Substitutions in a minibinder against Synechococcus RuvA

The target was RuvA, a subunit of the Holliday junction branch migration complex, from Synechococcus sp.

Target sequence: MIAFLSGHLVAIEWGERSSLTVEVQGIGYRVKAPARFLKQLPPIGEPVRVFTHLVVRETELVLYGFGSPAERDVFVELIKVSGVGPALGLALLNTFGLPELVQAVVTENVRLLSLTPGVGHKTAQRLALELKTKLAHWRQGLENADRPLAGGPPPAIREEVEMALLALGYSLQEIQAALQALPSQPRPTEEWLRDAITYLSRQP

Starting binder sequence: GPEERPIFTLEEQRRVFRFLFKHFGPSILEFLDKNDIDLPSTYGFSPEERKIARRRYKKIFRELLQ

The two are predicted to dock like this:
Amino acid sequence: MIAFLSGHLVAIEWGERSSLTVEVQGIGYRVKAPARFLKQLPPIGEPVRVFTHLVVRETELVLYGFGSPAERDVFVELIKVSGVGPALGLALLNTFGLPELVQAVVTENVRLLSLTPGVGHKTAQRLALELKTKLAHWRQGLENADRPLAGGPPPAIREEVEMALLALGYSLQEIQAALQALPSQPRPTEEWLRDAITYLSRQP
Amino acid sequence: GPEERPIFTLEEQRRVFRFLFKHFGPSILEFLDKNDIDLPSTYGFSPEERKIARRRYKKIFRELLQ
């Protein structure tokens, strides 16, 4: 029904009511979201696009929001599993990044899934059993979409450097520009990381 | 732009530095410290606020490098 909202960020609420409010042409939409996603939001007043799923309840309509169509689509699949409602779906996506969650389900890592508050052994087994094949297909699509284009470091080094730079707060666009701009001579992962940080710190 | 940076709590920032230390060793933290690298979370700060942020980061670096 409502696939996404494109507007301006008006408010963020933390804690039990982890949510954002997006203003779209004078209408404020309250959207529940994983705390992990809320931490990545721009400052209040900035443009934002949120990929949504509407859950209809007897007394309310609830929008759930994500940073990508893939995160939203995985959320929808999670909550189809018996015993997994929207609250647990958000908890799973908050406990894991999307690739880590998909990997845990596909490899049937019940112990890892159970690290999520409210997810016990039986629920983790059900997640793995019911979703393994569905999320394996999605994982292949995600890996293709997230792989950088040619240039820069070899794939394994690029993955490590990108992860470190993302953790430091650089955007993926900045990271890709830096790795493309650096000389392509072979060098260790740490040297790639340091050279990328130096490049990024000197940009306007 | 710089205004679109993630906002990290002190504990989240400590977790990031611990991750870098564990994965890349102490030399990456020493590099950040010696070169006075301003991290993206501080790009909207005034020069004085950046100095304060760097002082906090250096305390974390020393804590981890012990």

All structures and binding effects described here were computed, and none has been tested in an experiment.

1. The first round tried P6K, replacing a binder loop proline that lay against target G169. The variant ranked lower than the starting design, which remained the current lead. It could not be placed on RuvA with confidence. Proline may have held the loop in a shape that fitted the exposed backbone at the glycine, something a flexible lysine would do poorly.

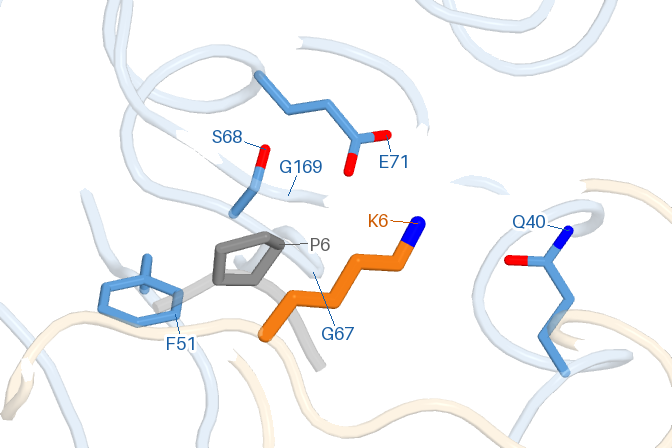
P6K is shown with target residues including Q40, F51 and G169, with the old side chain gray, the new one orange and the target's residues blue. Each close-up shows one of several predicted models, with close polar atoms joined by dashes; the discussion ignores those that don't recur across predictions.

2. I7R+K59R changed a loop residue and a helix 3 residue, neither in steady contact with RuvA. The pair ranked higher and became the current lead. Neither arginine made a steady contact either, but the binder shifted and its R5 gained a hydrogen bond to the backbone of target G169. The benefit may have been indirect and could not be assigned to either substitution.

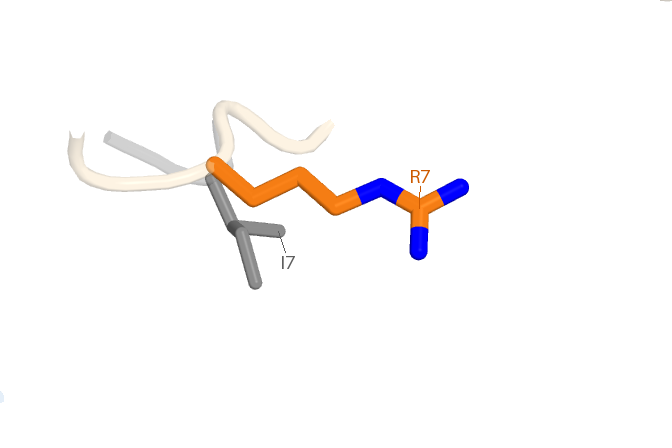
I7R is shown with no target residue near enough to draw.

3. In helix 1, H23R replaced a histidine that rested on target M163. The ranking was essentially unchanged, so the current lead stayed. The arginine kept that contact and formed a salt bridge with target E160, but also approached the positively charged target R111. Binder R5 lost its bonds to target G169 and E174, so gains and losses may have cancelled.

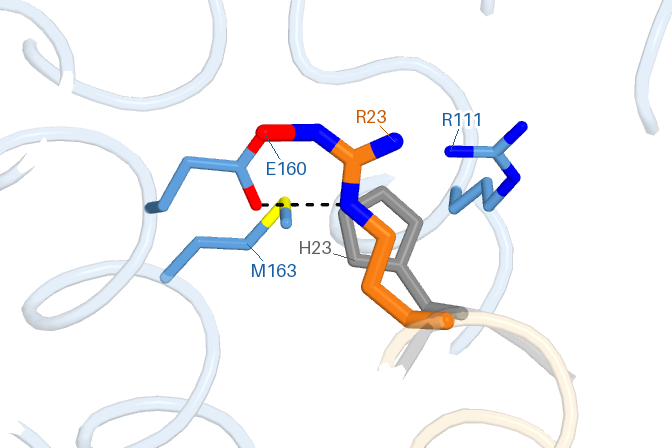
H23R is shown with target R111, E160 and M163.

4. Q13E+R15N also altered helix 1, where Q13 had no steady partner, while R15 lay against target T107 and E108 and hydrogen-bonded to the T107 backbone. This design probably ranked lower and was set aside. Neither new residue held a contact, and the binder moved. Asparagine was plausibly too short to replace arginine's reach, although the added negative charge at position 13 could also have mattered.

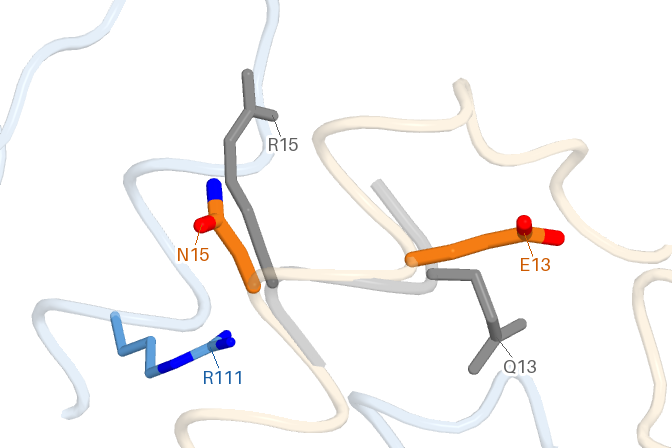
Q13E+R15N is shown with target R111.

5. Next came F8Y+H23R+Y57R. The binder's loop residue F8 had touched target Q103 and L168, its H23 had touched target M163, and its Y57 in helix 3 had no steady contact. The combination ranked higher and took over as the current lead. In a shifted pose, Y8 met target P99 and hydrogen-bonded to the backbone of target A167, R23 formed a salt bridge with target E160, and R57 had no steady partner. Binder L39 also reached target Y170. The new polar bonds may have helped, but no substitution could take sole credit, and H23R alone had been neutral.

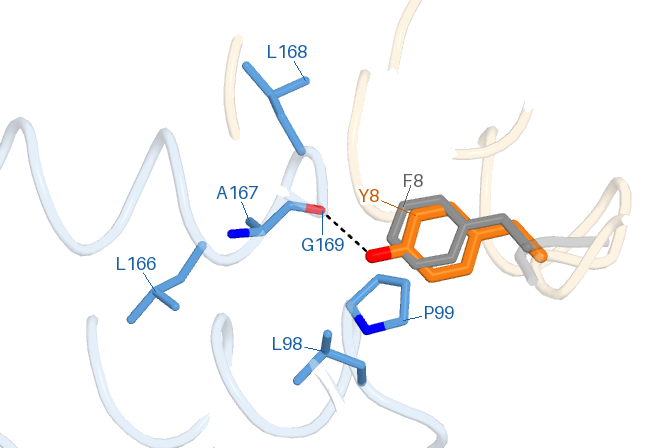
F8Y is shown with target residues including P99, A167 and L168.

6. R5W+I28Y+L39I involved three parts of the binder. R5 now lacked a steady contact, I28 in helix 2 sat against target E190 and L193, and loop residue L39 covered target L168 and Y170. The result ranked far lower and was discarded. No reliable binding arrangement emerged. A bulky tyrosine or a differently branched isoleucine might have disrupted close hydrophobic packing, though the tryptophan could not be ruled out.

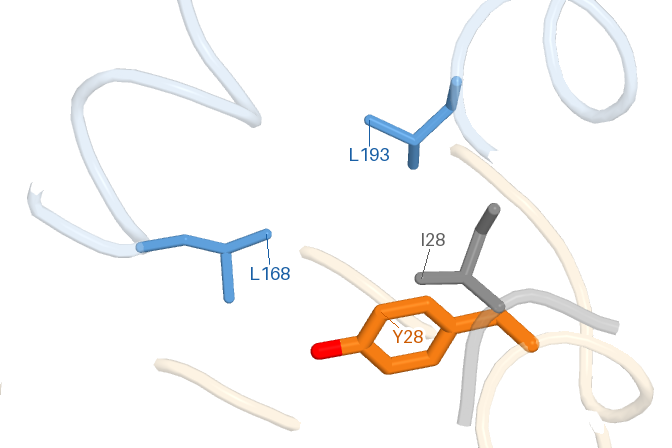
I28Y is shown with target L168 and L193.

7. Y43R replaced a loop tyrosine that only grazed target Y170. It ranked about level with the current lead and was not kept. The arginine formed a salt bridge with target E174 and a backbone hydrogen bond with target R49, while binder R5 and R7 paired with target E46. However, the repositioned binder lost the bond from Y8 to target A167 and the contact from L39 to target Y170, apparently an even trade.

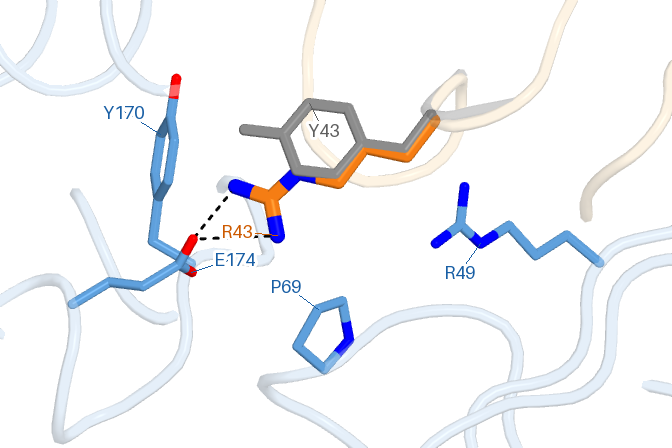
Y43R is shown with target R49, P69, Y170 and E174.

8. R23I+I28L changed the arginine paired with target E160 and the isoleucine touching target E190 and L193. The ranking fell, and the current lead stood. I23 merely brushed target M163, and L28 retained only target L193. Losing the salt bridge was a plausible cost, but it could not be separated from the altered shape at position 28.

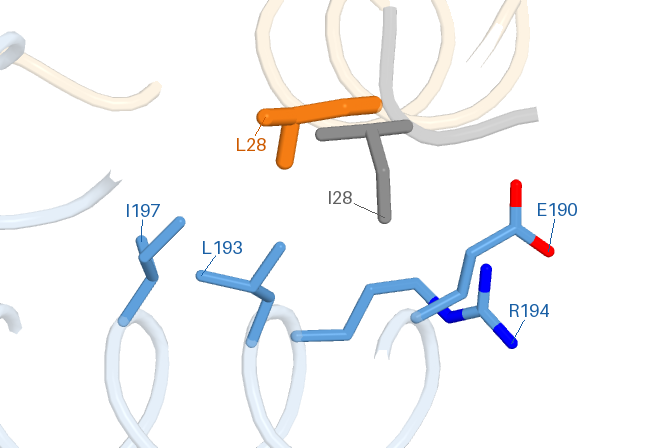
I28L is shown with target E190, L193, R194 and I197.

9. R5L exchanged a loop arginine that had no steady partner in the current lead. It made no clear difference to the ranking and was not carried forward. Leucine found no partner either. As the pose shifted, binder Y8 gave up its bond to target A167 for contacts with target F37 and Q40, suggesting that this loop had several comparable placements.

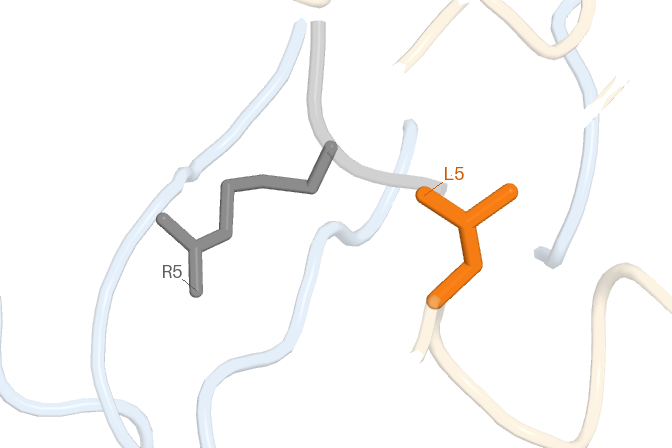
R5L is shown with no target residue within drawing range.

10. Before E3A+Y8W+R23D, binder E3 had skimmed target R49, Y8 had engaged target P99 and the A167 backbone, and R23 had paired with target E160. The triple substitution ranked lower and was dropped. A3 lightly touched target E174, W8 lay on target L168 without the tyrosine's hydrogen bond, and D23 formed a salt bridge with target R111. The binder shifted, and its V16, F24 and I28 lost contacts. The new charge pair apparently did not offset these losses, though the responsible substitution remained unclear.

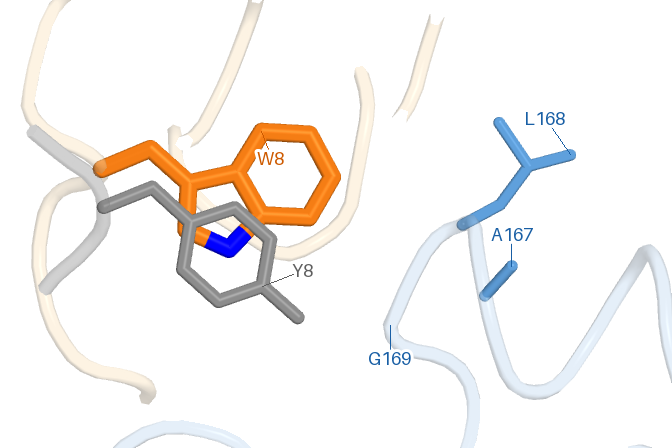
Y8W is shown with target A167, L168 and G169.

11. V16D put a charge in helix 1 where valine had contacted target P99, A167 and L168. The design ranked about the same, and valine was retained. Aspartate kept only the A167 contact, while the shifted binder's N-terminal loop reached target W14 and I44. Those additions may have compensated, but the contacts did not clearly explain why a charge was tolerated here.

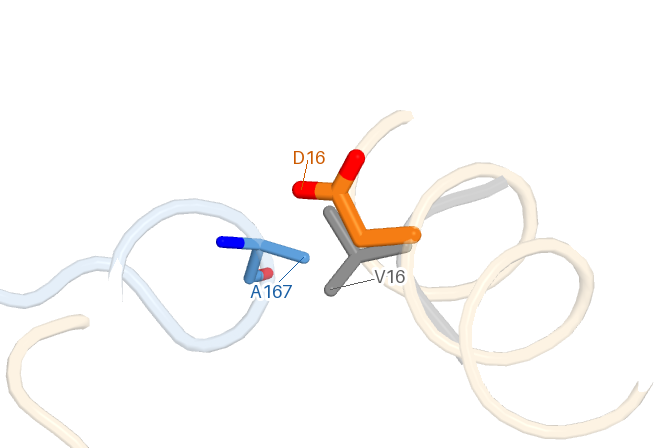
V16D is shown with target A167.

12. In helix 2, F31D replaced a ring lying across target R194 and I197. This variant ranked lower, leaving the current lead in place. Aspartate made a salt bridge with R194 but did not reach I197, and the pose changed. The charge pair probably could not make up for the lost nonpolar cover over that isoleucine.

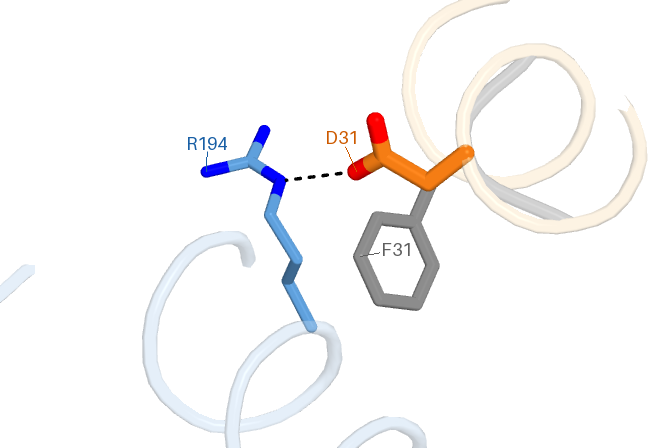
F31D is shown with target R194.

13. F31L changed the same phenylalanine, which still touched target R194 and I197. It ranked higher and became the current lead. Leucine kept both contacts, and binder S27 gained hydrogen bonds to target R194. The smaller hydrophobic side chain may have let helix 2 settle against that arginine while still covering I197. Binder I28 and L32 lost packing against target E190 and I197, respectively, as they had with F31D, so those losses did not explain the opposite outcomes.

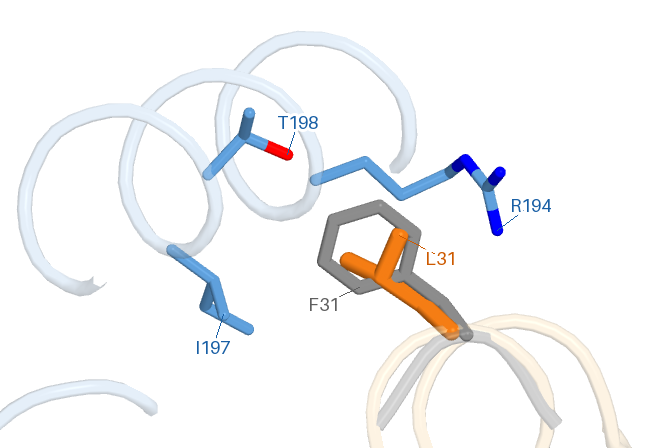
F31L is shown with target R194, I197 and T198.

14. P6S+F24K replaced the proline on target G169 and a helix 1 phenylalanine nestled against target T189, E190 and L193. The pair ranked far lower and was not adopted. Its position on RuvA was too uncertain to assign contacts. Lysine may have been costly at a site suited to a nonpolar ring, and serine may have loosened the loop, consistent with the first round.

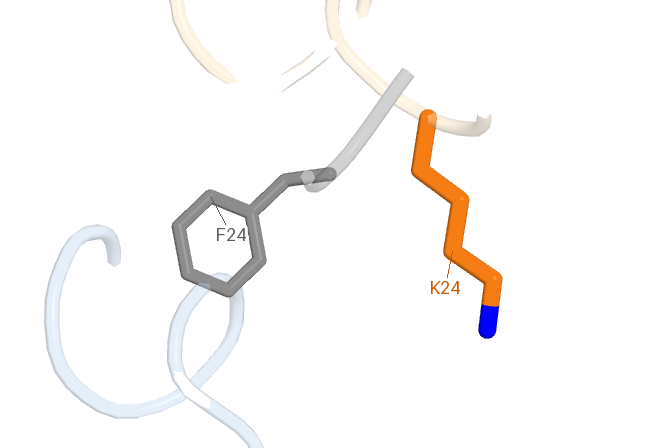
F24K is shown with no target residue close enough to include.

15. L32F enlarged a helix 2 residue that made only glancing contact with target L168 and I197. It ranked lower, so leucine stayed. The ring packed against both residues, but binder V16 lost target A167, and binder S27 lost its packing against target E190 and its backbone hydrogen bond with target R194. The extra bulk seemed to improve local contact at the expense of the surrounding fit.

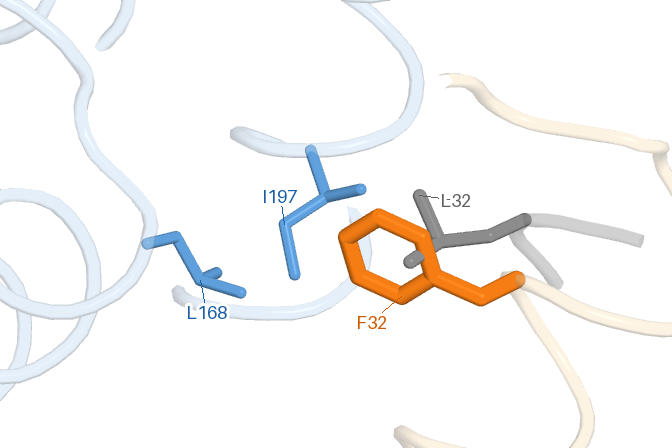
L32F is shown with target L168 and I197.

The best design came from round 13 and carried I7R+F8Y+H23R+F31L+Y57R+K59R. It ranked far higher than the start, with a confidently predicted interface.

Final binder sequence: GPEERPRYTLEEQRRVFRFLFKRFGPSILELLDKNDIDLPSTYGFSPEERKIARRRRKRIFRELLQ

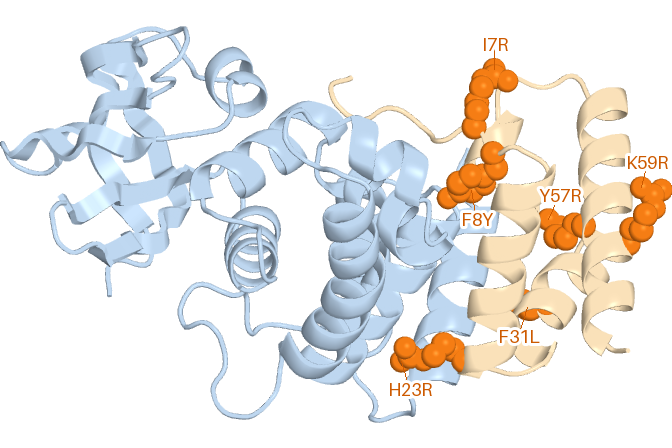
The final complex is shown with the target pale blue, the binder pale orange and the side chains that differ from the start as orange spheres.

The predictions favored a binder that covered RuvA's L168, L193 and I197 with well-fitted nonpolar side chains. Binder L20 and L39 covered the first, F24 and I28 the second, and L31 and I37 the third, while P6 and P40 lay against target G169. Single substitutions gave the clearest preferences: proline over lysine at position 6, leucine over phenylalanine at 31 and 32, and a nonpolar residue over aspartate at 31.

Around that patch, the favored design used a long R15 to reach the backbone of target T107 and E108, Y8 to hydrogen-bond to the backbone of target A167, a positive R23 opposite target E160, and a small polar S27 against target E190 and R194. Support for these choices was less direct, resting on combined substitutions or contacts alone. The predictions argued against removing the proline at position 6, adding bulk at 32, or trading hydrophobic cover for a salt bridge at 31, and more tentatively against a charge at 24 or a large ring at 28.